# Substitutions in a two-helix minibinder against a RiboL-PSP-HEPN domain protein

## The covered surface

The binder covers a mostly helical patch of its target, crossed by one short loop. Nonpolar side chains make up much of this patch, with lysines, an arginine and an aspartate set among them. The patch therefore offers both greasy ground and charged partners. The target is a RiboL-PSP-HEPN domain-containing protein from Bacteroidota, and the sequence used may be only one domain of it. The binder is a 71-residue minibinder with a long acidic lead-in, two helices and a connecting loop.

All structures and outcomes described here were computed from predicted models; nothing was measured in an assay, and whether any design binds is unknown.

Target sequence: MNNQTAQILANECDDDLARIEKIIDVLTNTNPAVPFLTKYSIIKACGTLEQCFKIIISDFCTHNQNSQTKKFIDITFRESSINPNIDNIHKSLSRFDSTWNNTFKNLLRADPNIHRIKSSISSLNNARNQFAHGGNPGVTFNDVKDYFDDAKIIIDYIDQSVK

Starting binder sequence: DDFDFDDDDDDDDDDDDEQERKLRVVMILIQDLFMNDKNVDKDEKKDLLSKIEKPIRKFFRKKRRKKRRKK

The predicted pose of the binder on its target:
């Protein structure tokens, strides 16, 4: 991965998910803490995807730029709240450079697991949105691990696309 | 509020020591998760931590065995 900050964030999320897994292994899946640990893992995974997505784009756009440009990009994009679903990723890439979105489309279209990856990103975003509205999605902790593995594929495709 | 039950006793119950070790490991992992977290706002973090820690401590209390002095 070209963006090292995004790589660090993705690795930190992997480490946090591994810590949560160890906790759940000790408690077993029936402990009342497990749904809240799962909720936290969803927030962490979805938030990491969003931050990596925004950091890859904003670091590229601010590299060797004056402080005024960096401030504008930071306030309007890096610090904004964007649900990291596939449609919003397409829209954001296109708004900066249509060739970035074309590259991203081609990478995703060439992936033999495209349908699983799209489903994982949708499920991750839906689970986070349900928790934000007081819902209780039927997502397990192991599902979150699988969703984040697919989120890392998306992060890597974004990183390859921003040139 | 509780004193050590066996100040003079060398009782070594591997099950009780294992549960104490597991509790320490779990609480350290939870602390590490939330000390460095940037994804959850301050109020939500406090709420989640409370809802996670209470059931964990209760779980280990139920598993804890009373240490025995050697009979």
């Amino acid at each position: 991965m070209n963006n090292q900050t995004a790589q660090i964030l993705a690795n930190e999320c992997d480490d946090d998910l591994a810590r949560i897994e160890k906790i759940i292994d000790v408690l077993t899946n029936t402990n009342p803490a497990v749904p809240f640990l799962t909720k936290y893992s969803i927030i962490k995974a979805c938030g990491t995807l969003e931050q990596c997505f925004k950091i890859i784009i904003s670091d590229f756009c601010t590299h060797n730029q004056n402080s005024q440009t960096k401030k504008f990009i930071d306030i309007t994009f890096r610090e904004s709240s964007i649900n990291p679903n596939i449609d919003n990723i397409h829209k954001s890439l296109s708004r900066f450079d249509s060739t970035w979105n074309n590259t991203f489309k081609n990478l995703l279209r060439a992936d033999p697991n495209i349908h699983r990856i799209k489903s994982s990103i949708s499920s991750l975003n839906n689970a986070r949105n349900q928790f934000a509205h007081g819902g209780n999605p039927g997502v397990t902790f192991n599902d979150v691990k699988d969703y984040f593995d697919d989120a890392k594929i998306i992060i890597d495709y974004i990183d390859q696309s921003v040139k | 509020d509780d004193f050590d039950f066996d100040d003079d006793d060398d009782d070594d119950d591997d099950d009780d020591d294992e549960q104490e070790r597991k509790l320490r490991v779990v609480m350290i992992l939870i602390q590490d998760l939330f000390m460095n977290d940037k994804n959850v706002d301050k109020d939500e973090k406090k709420d989640l931590l409370s809802k996670i820690e209470k059931p964990i401590r209760k779980f280990f209390r139920k598993k804890r065995r009373k240490k025995r002095r050697k009979k």

In the starting model, the binder's first helix placed Val26, Leu29, Leu33 and Phe34 along the target's helical residues from Asp16 to Val26 and against the target's Tyr40. The binder's loop, through Asp37, Asn39 and Val40, met the target's Tyr40, Ile43 and Lys44. Its second helix ran from Glu44, in a salt bridge with the target's Lys39, past Leu48, Lys51, Ile52, Pro55 and Ile56 to Phe59, which lay on the target's Leu27. This design was the first template. In each round, a variant replaced the template only if its modelled interface was better.

## The first helix along Asp16 to Val26

The first round tested Val26Ser. In the template, the binder's Val26 sat against the target's own Val26. With serine there, the modelled interface deteriorated, and the template was kept. Ser26 only grazed the target's Ile23, Val26 and Leu27. Serine is smaller and more polar than valine, which probably makes it a poorer partner for these nonpolar side chains. Elsewhere, the binder's Ile30 gained contact with Ile23 and its Asp32 a salt bridge with Arg19, while Glu44 lost its salt bridge with Lys39.

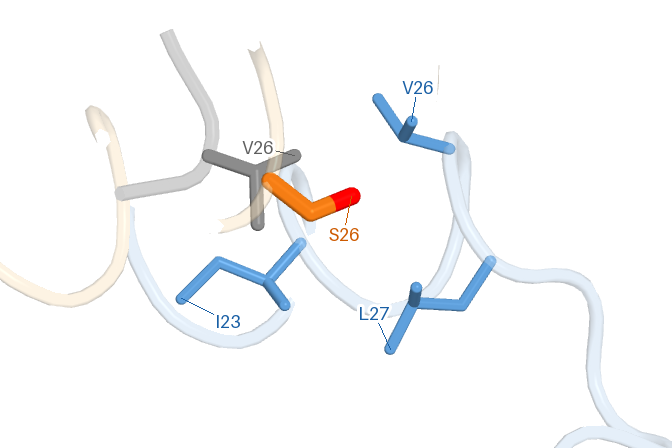
Close-up of Val26Ser, with the old side chain in gray, the new one in orange and the target's Ile23, Val26 and Leu27 in blue. Only one of the repeated predictions is pictured each time, with dashes for its possible hydrogen bonds; only those that persist from model to model count as bonds in the text.

The second round tested Leu33Met, one helix face further on. Leu33 lay against the target's Asp16, Arg19, Ile20 and Tyr40, and its backbone hydrogen-bonded to Tyr40. The modelled interface improved, and the methionine variant became the template. Met33 kept the backbone hydrogen bond and the contacts with Asp16, Arg19 and Ile20, but lost side-chain packing on Tyr40. Methionine is nonpolar and flexible, so it may simply settle well here, though the contacts do not prove it. The Ile30 and Asp32 contacts seen with Ser26 appeared again, so they do not by themselves mark a better design.

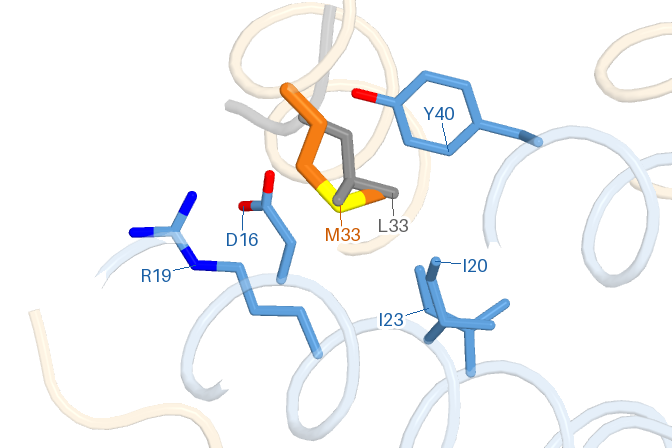
Close-up of Leu33Met with the target's Asp16, Arg19, Ile20, Ile23 and Tyr40.

The next round combined two substitutions, Asp1Phe and Leu29Ile. Asp1, in the flexible lead-in, had no lasting contact with the target, and Leu29 merely brushed the target's Arg19 and Ile23. Together they improved the modelled interface, and both were carried forward. Ile29 now rested more fully on Arg19, while Phe1 still made no lasting contact. The change at position 29 is the more visible one, but the two were never separated, so neither can be given the credit.

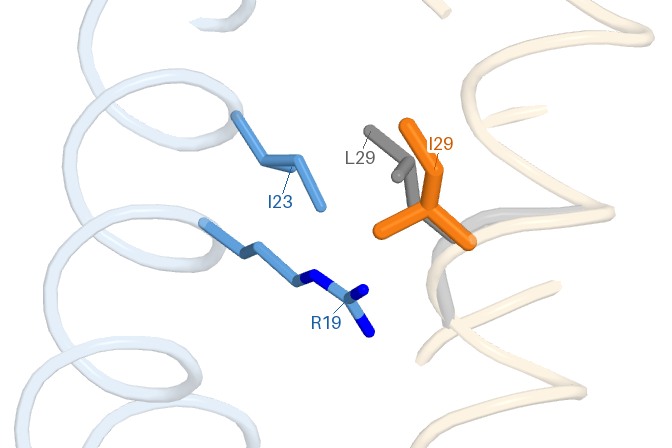
Close-up of Leu29Ile with the target's Arg19 and Ile23.

## The second helix from Tyr40 to Leu27

Leu48Val came next. The binder's Leu48 sat in the middle of the interface, against the target's Phe36, Lys39 and Tyr40. The modelled interface deteriorated, and the template kept its leucine. Val48 held on to Phe36 and Tyr40 but lost Lys39, while the neighboring Ile52 gained contact with Ala33. Valine's shorter side chain probably fills this spot less well.

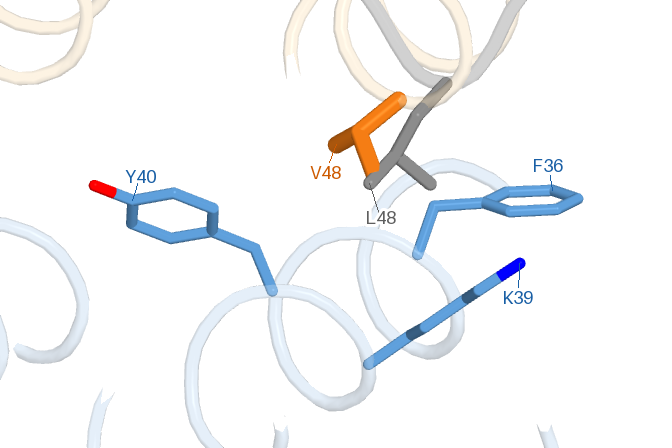
Close-up of Leu48Val with the target's Phe36, Lys39 and Tyr40.

The following round changed the same residue in the other direction, Leu48Phe, starting from the same three contacts. Here the modelled interface deteriorated sharply, and the template stood. Phe48 still touched Phe36, Lys39 and Tyr40, so its own contacts do not explain the result. Glu44 did lose its salt bridge with the target's Lys39, and the bulkier ring may have disturbed its surroundings.

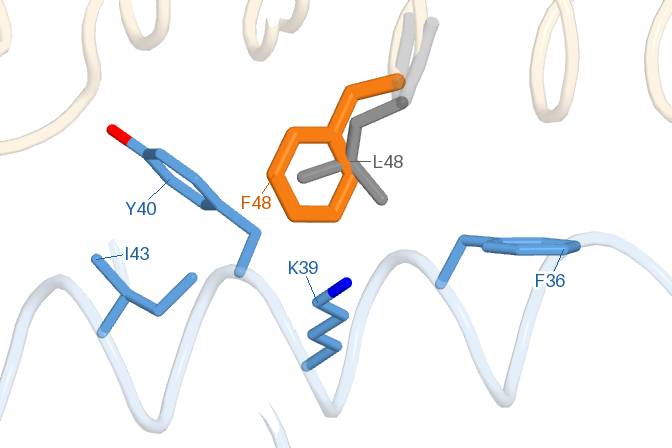
Close-up of Leu48Phe with the target's Phe36, Lys39, Tyr40 and Ile43.

One turn along the helix, Lys51Tyr replaced a lysine that lay against the target's Phe36. The modelled interface deteriorated sharply, and Lys51 was retained. The model did not place Tyr51 reliably, so no new contacts can be described. An aromatic ring might have been expected to suit Phe36; why it did not is left open by the contacts.

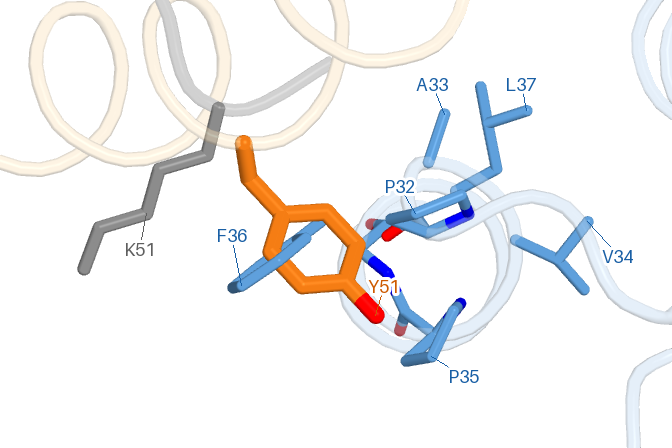
Close-up of Lys51Tyr, the variant laid onto the earlier design's pose, with the target's Pro32, Ala33, Val34, Pro35, Phe36 and Leu37.

Phe59Ala was then tried farther down the same helix, where the binder's Phe59 covered the target's Val26 and Leu27. The modelled interface deteriorated, and the phenylalanine stayed. Ala59 came only lightly near the target's Asn31 and lost both nonpolar contacts. The likely reason is size: alanine is too small to replace the ring.

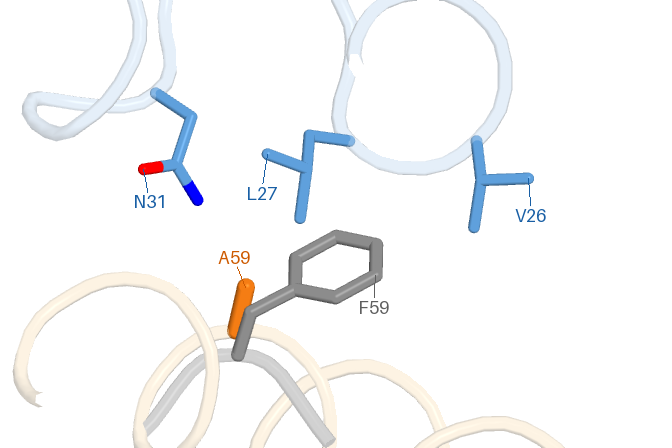
Close-up of Phe59Ala with the target's Val26, Leu27 and Asn31.

## The loop, the lead-in and the second helix

Another paired round joined Val40Ala in the loop with Leu48Gln in the second helix. Val40 rested on the target's Tyr40 and Ile43, and Leu48 on Phe36, Lys39 and Tyr40. The modelled interface deteriorated sharply, and neither change was kept. Neither new side chain was placed with confidence. Both substitutions remove nonpolar bulk from nonpolar surroundings, which probably hurts, but their separate shares are unknown.

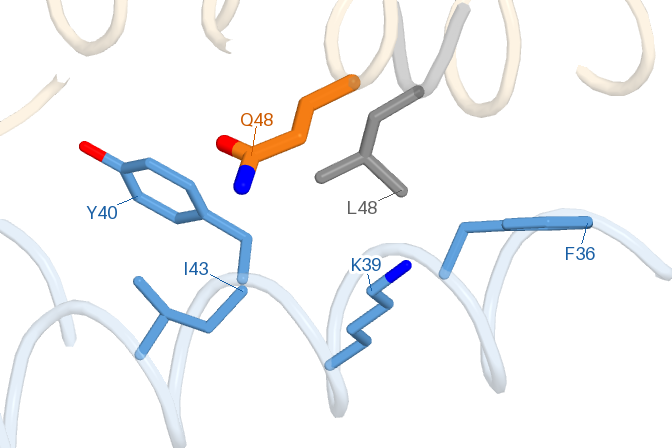
Close-up of Leu48Gln with the target's Phe36, Lys39, Tyr40 and Ile43.

The next pair was Phe3Gln in the lead-in and Ile56Met in the second helix. Phe3 touched the target's Lys22 and Ile23; Ile56 lay against Leu27 and Ala33. The modelled interface deteriorated, and the template was unchanged. Gln3 had no lasting contact with the target, and Met56 kept Leu27 but lost Ala33. Lost nonpolar contact is a plausible cause, but the pair does not show which position mattered more.

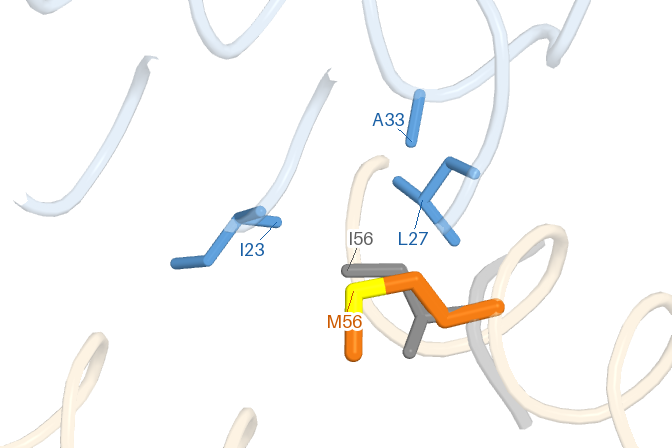
Close-up of Ile56Met with the target's Ile23, Leu27 and Ala33.

Phe59Tyr revisited the ring over the target's Val26 and Leu27. The modelled interface held about level, so the template kept phenylalanine. Tyr59 stayed on Leu27, and its side chain formed a hydrogen bond to the backbone of Val26. Tyrosine keeps the aromatic ring, which probably explains why it was tolerated where alanine was not.

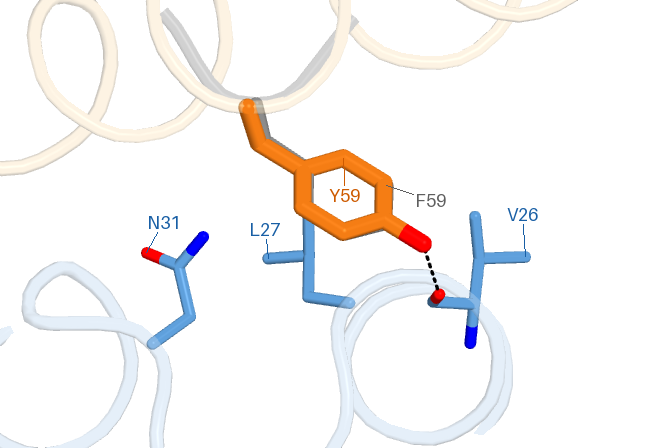
Close-up of Phe59Tyr with the target's Val26, Leu27 and Asn31.

Ile56Val then tested position 56 alone, again starting from contacts with Leu27 and Ala33. The modelled interface was essentially unchanged, and isoleucine remained. Val56 kept Leu27 but lost Ala33, just as Met56 had. Losing the Ala33 contact is therefore not enough to account for the earlier paired result. Valine, like isoleucine, is nonpolar and branched, which may be why it was accepted.

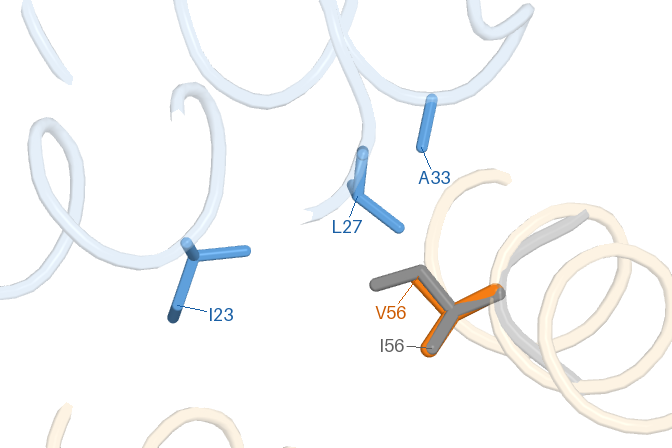
Close-up of Ile56Val with the target's Ile23, Leu27 and Ala33.

## The loop beside Lys44 and Gly47

Asn39Ile altered the connecting loop, where the binder's Asn39 lay against the target's Gly47. The modelled interface improved, and Ile39 joined the template. It reached Lys44, Gly47 and Gln51, a wider footprint than asparagine had. A larger nonpolar side chain probably covers this ground better, including the nonpolar part of the lysine chain. The gain came despite a cost nearby: the binder's Asp37 lost its hydrogen bond to Tyr40 and came close to the target's Asp16, which carries the same charge. Met33 regained contact with Tyr40 but lost Arg19, and Val40 added Lys44.

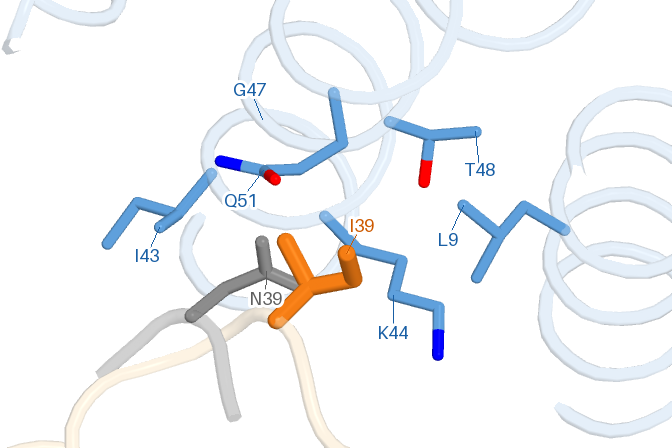
Close-up of Asn39Ile with the target's Leu9, Ile43, Lys44, Gly47, Thr48 and Gln51.

## Second-helix positions facing away from the target

Lys63Ala changed a residue near the end of the second helix that made no lasting contact with the target. The modelled interface stayed about the same, and the lysine was kept. Ala63 was equally detached, so the loss of a positive charge there had no visible consequence at the interface.

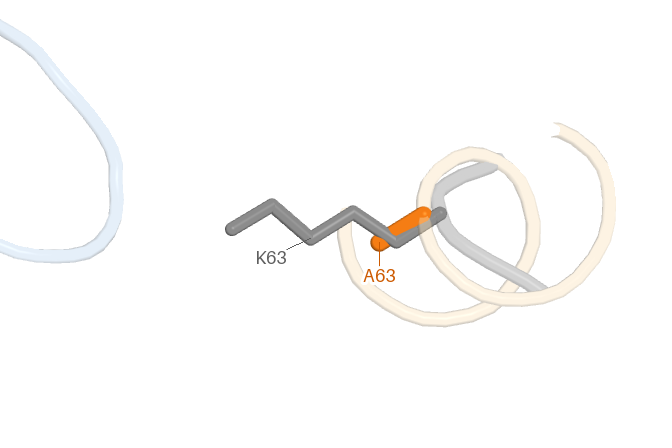
Close-up of Lys63Ala, where no target residue is close enough to be drawn.

Asp43Lys reversed the charge at the beginning of the same helix, again at a residue without a lasting target contact. The modelled interface was level with the template's, and the aspartate stayed. Lys43 also made no lasting contact, which is probably why the reversal mattered little.

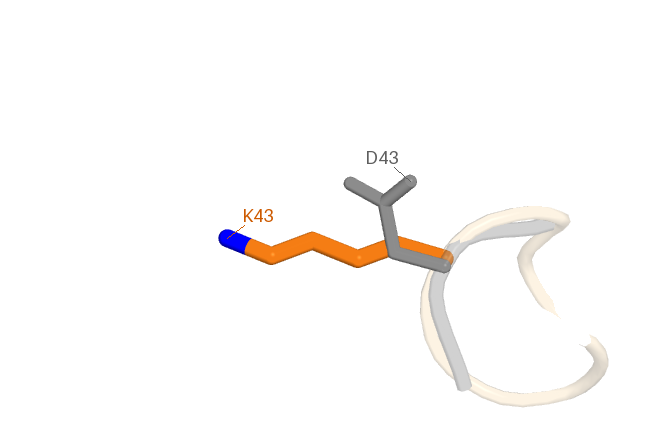
Close-up of Asp43Lys, where no target residue is close enough to be drawn.

## The loop and the first helix

Ile39Tyr returned to the loop, where Ile39 covered the target's Lys44, Gly47 and Gln51. The modelled interface neither gained nor lost appreciably, and isoleucine remained in the template. Tyr39 kept those three contacts and added Ile43 and Thr48. Meanwhile, the binder's Asp37 moved away from Asp16 but lost its salt bridge with Lys44. These gains and losses may roughly cancel.

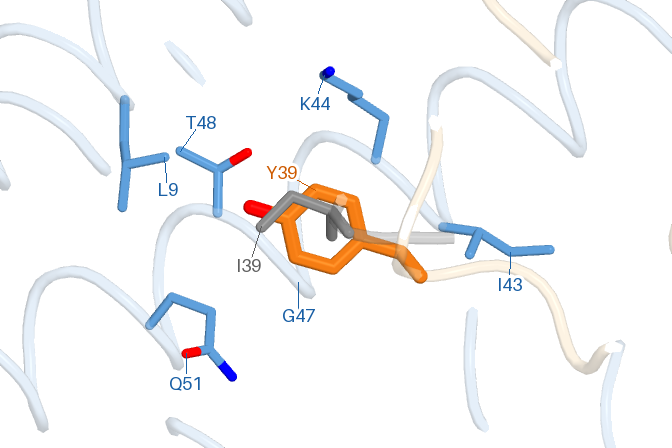
Close-up of Ile39Tyr with the target's Leu9, Ile43, Lys44, Gly47, Thr48 and Gln51.

Ile30Val trimmed a first-helix side chain that sat on the target's Ile23. The modelled interface was about as good as before, and the template was not replaced. Val30 only skimmed Ile23, and contacts by the binder's Asp37 and Lys45 with Tyr40, and by Ile56 with Ala33, also fell away. The level result suggests that none of these is decisive alone, though the contacts do not show what made up for them.

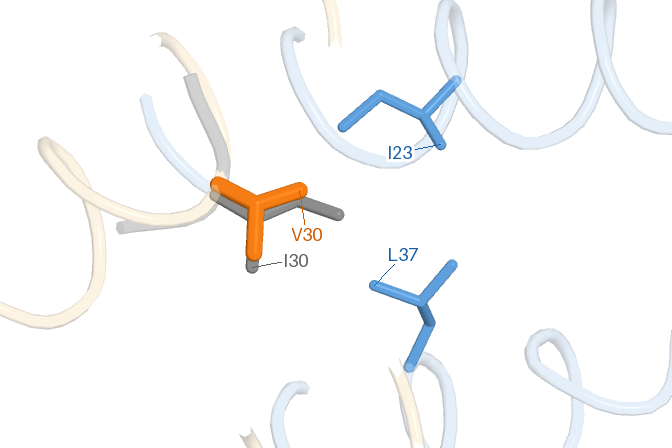
Close-up of Ile30Val with the target's Ile23 and Leu37.

## The best design

The best design carried Asp1Phe, Leu29Ile, Leu33Met and Asn39Ile. Its modelled interface was far better than that of the starting design, and its predicted contacts were confident.

Final binder sequence: FDFDFDDDDDDDDDDDDEQERKLRVVMIIIQDMFMNDKIVDKDEKKDLLSKIEKPIRKFFRKKRRKKRRKK

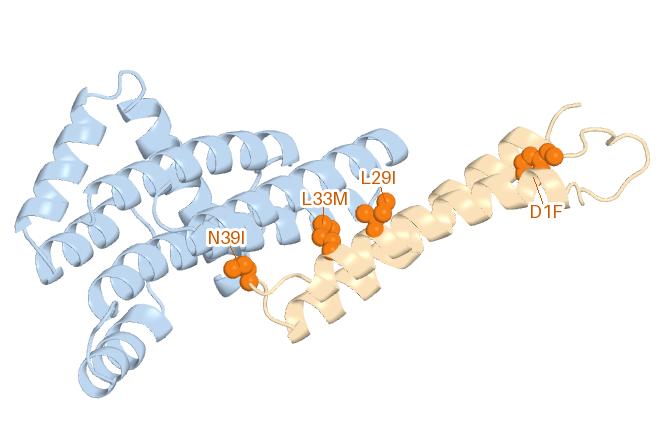
The whole final complex, with the target in pale blue, the binder in pale orange and the side chains that differ from the start as orange spheres.

## What this target wants from a binder

The predictions favor a continuous nonpolar seam with charged residues placed beside it. On the first helix, they favor valine over serine at binder position 26, near the target's Ile23 and Val26, and methionine over leucine at position 33, near Asp16, Ile20 and Tyr40. Isoleucine at position 29, against Arg19, is a reasonable choice, but its benefit was never separated from that of Phe1. Position 30 accepts isoleucine or valine.

In the loop, position 39 favors a larger side chain that spreads over Lys44, Gly47 and Gln51; isoleucine and tyrosine scored alike, and both are preferable to small, polar asparagine by inference. Val40 is best kept, although its replacement was tested only alongside another change.

On the second helix, position 48 is the most exacting. Leucine suits the target's Phe36, Lys39 and Tyr40, whereas shorter valine and bulkier phenylalanine were both predicted to be worse. Lysine is favored over tyrosine at position 51. Position 59 needs an aromatic ring over Leu27, and position 56 accepts isoleucine or valine, with methionine in doubt because it was tried only in a pair.

What to avoid, on these predictions, is shrinking or adding polarity to the buried nonpolar positions, and assuming that a bigger ring always helps. Positions 43 and 63, which do not touch the target, appear free to vary, at least for the single changes tried.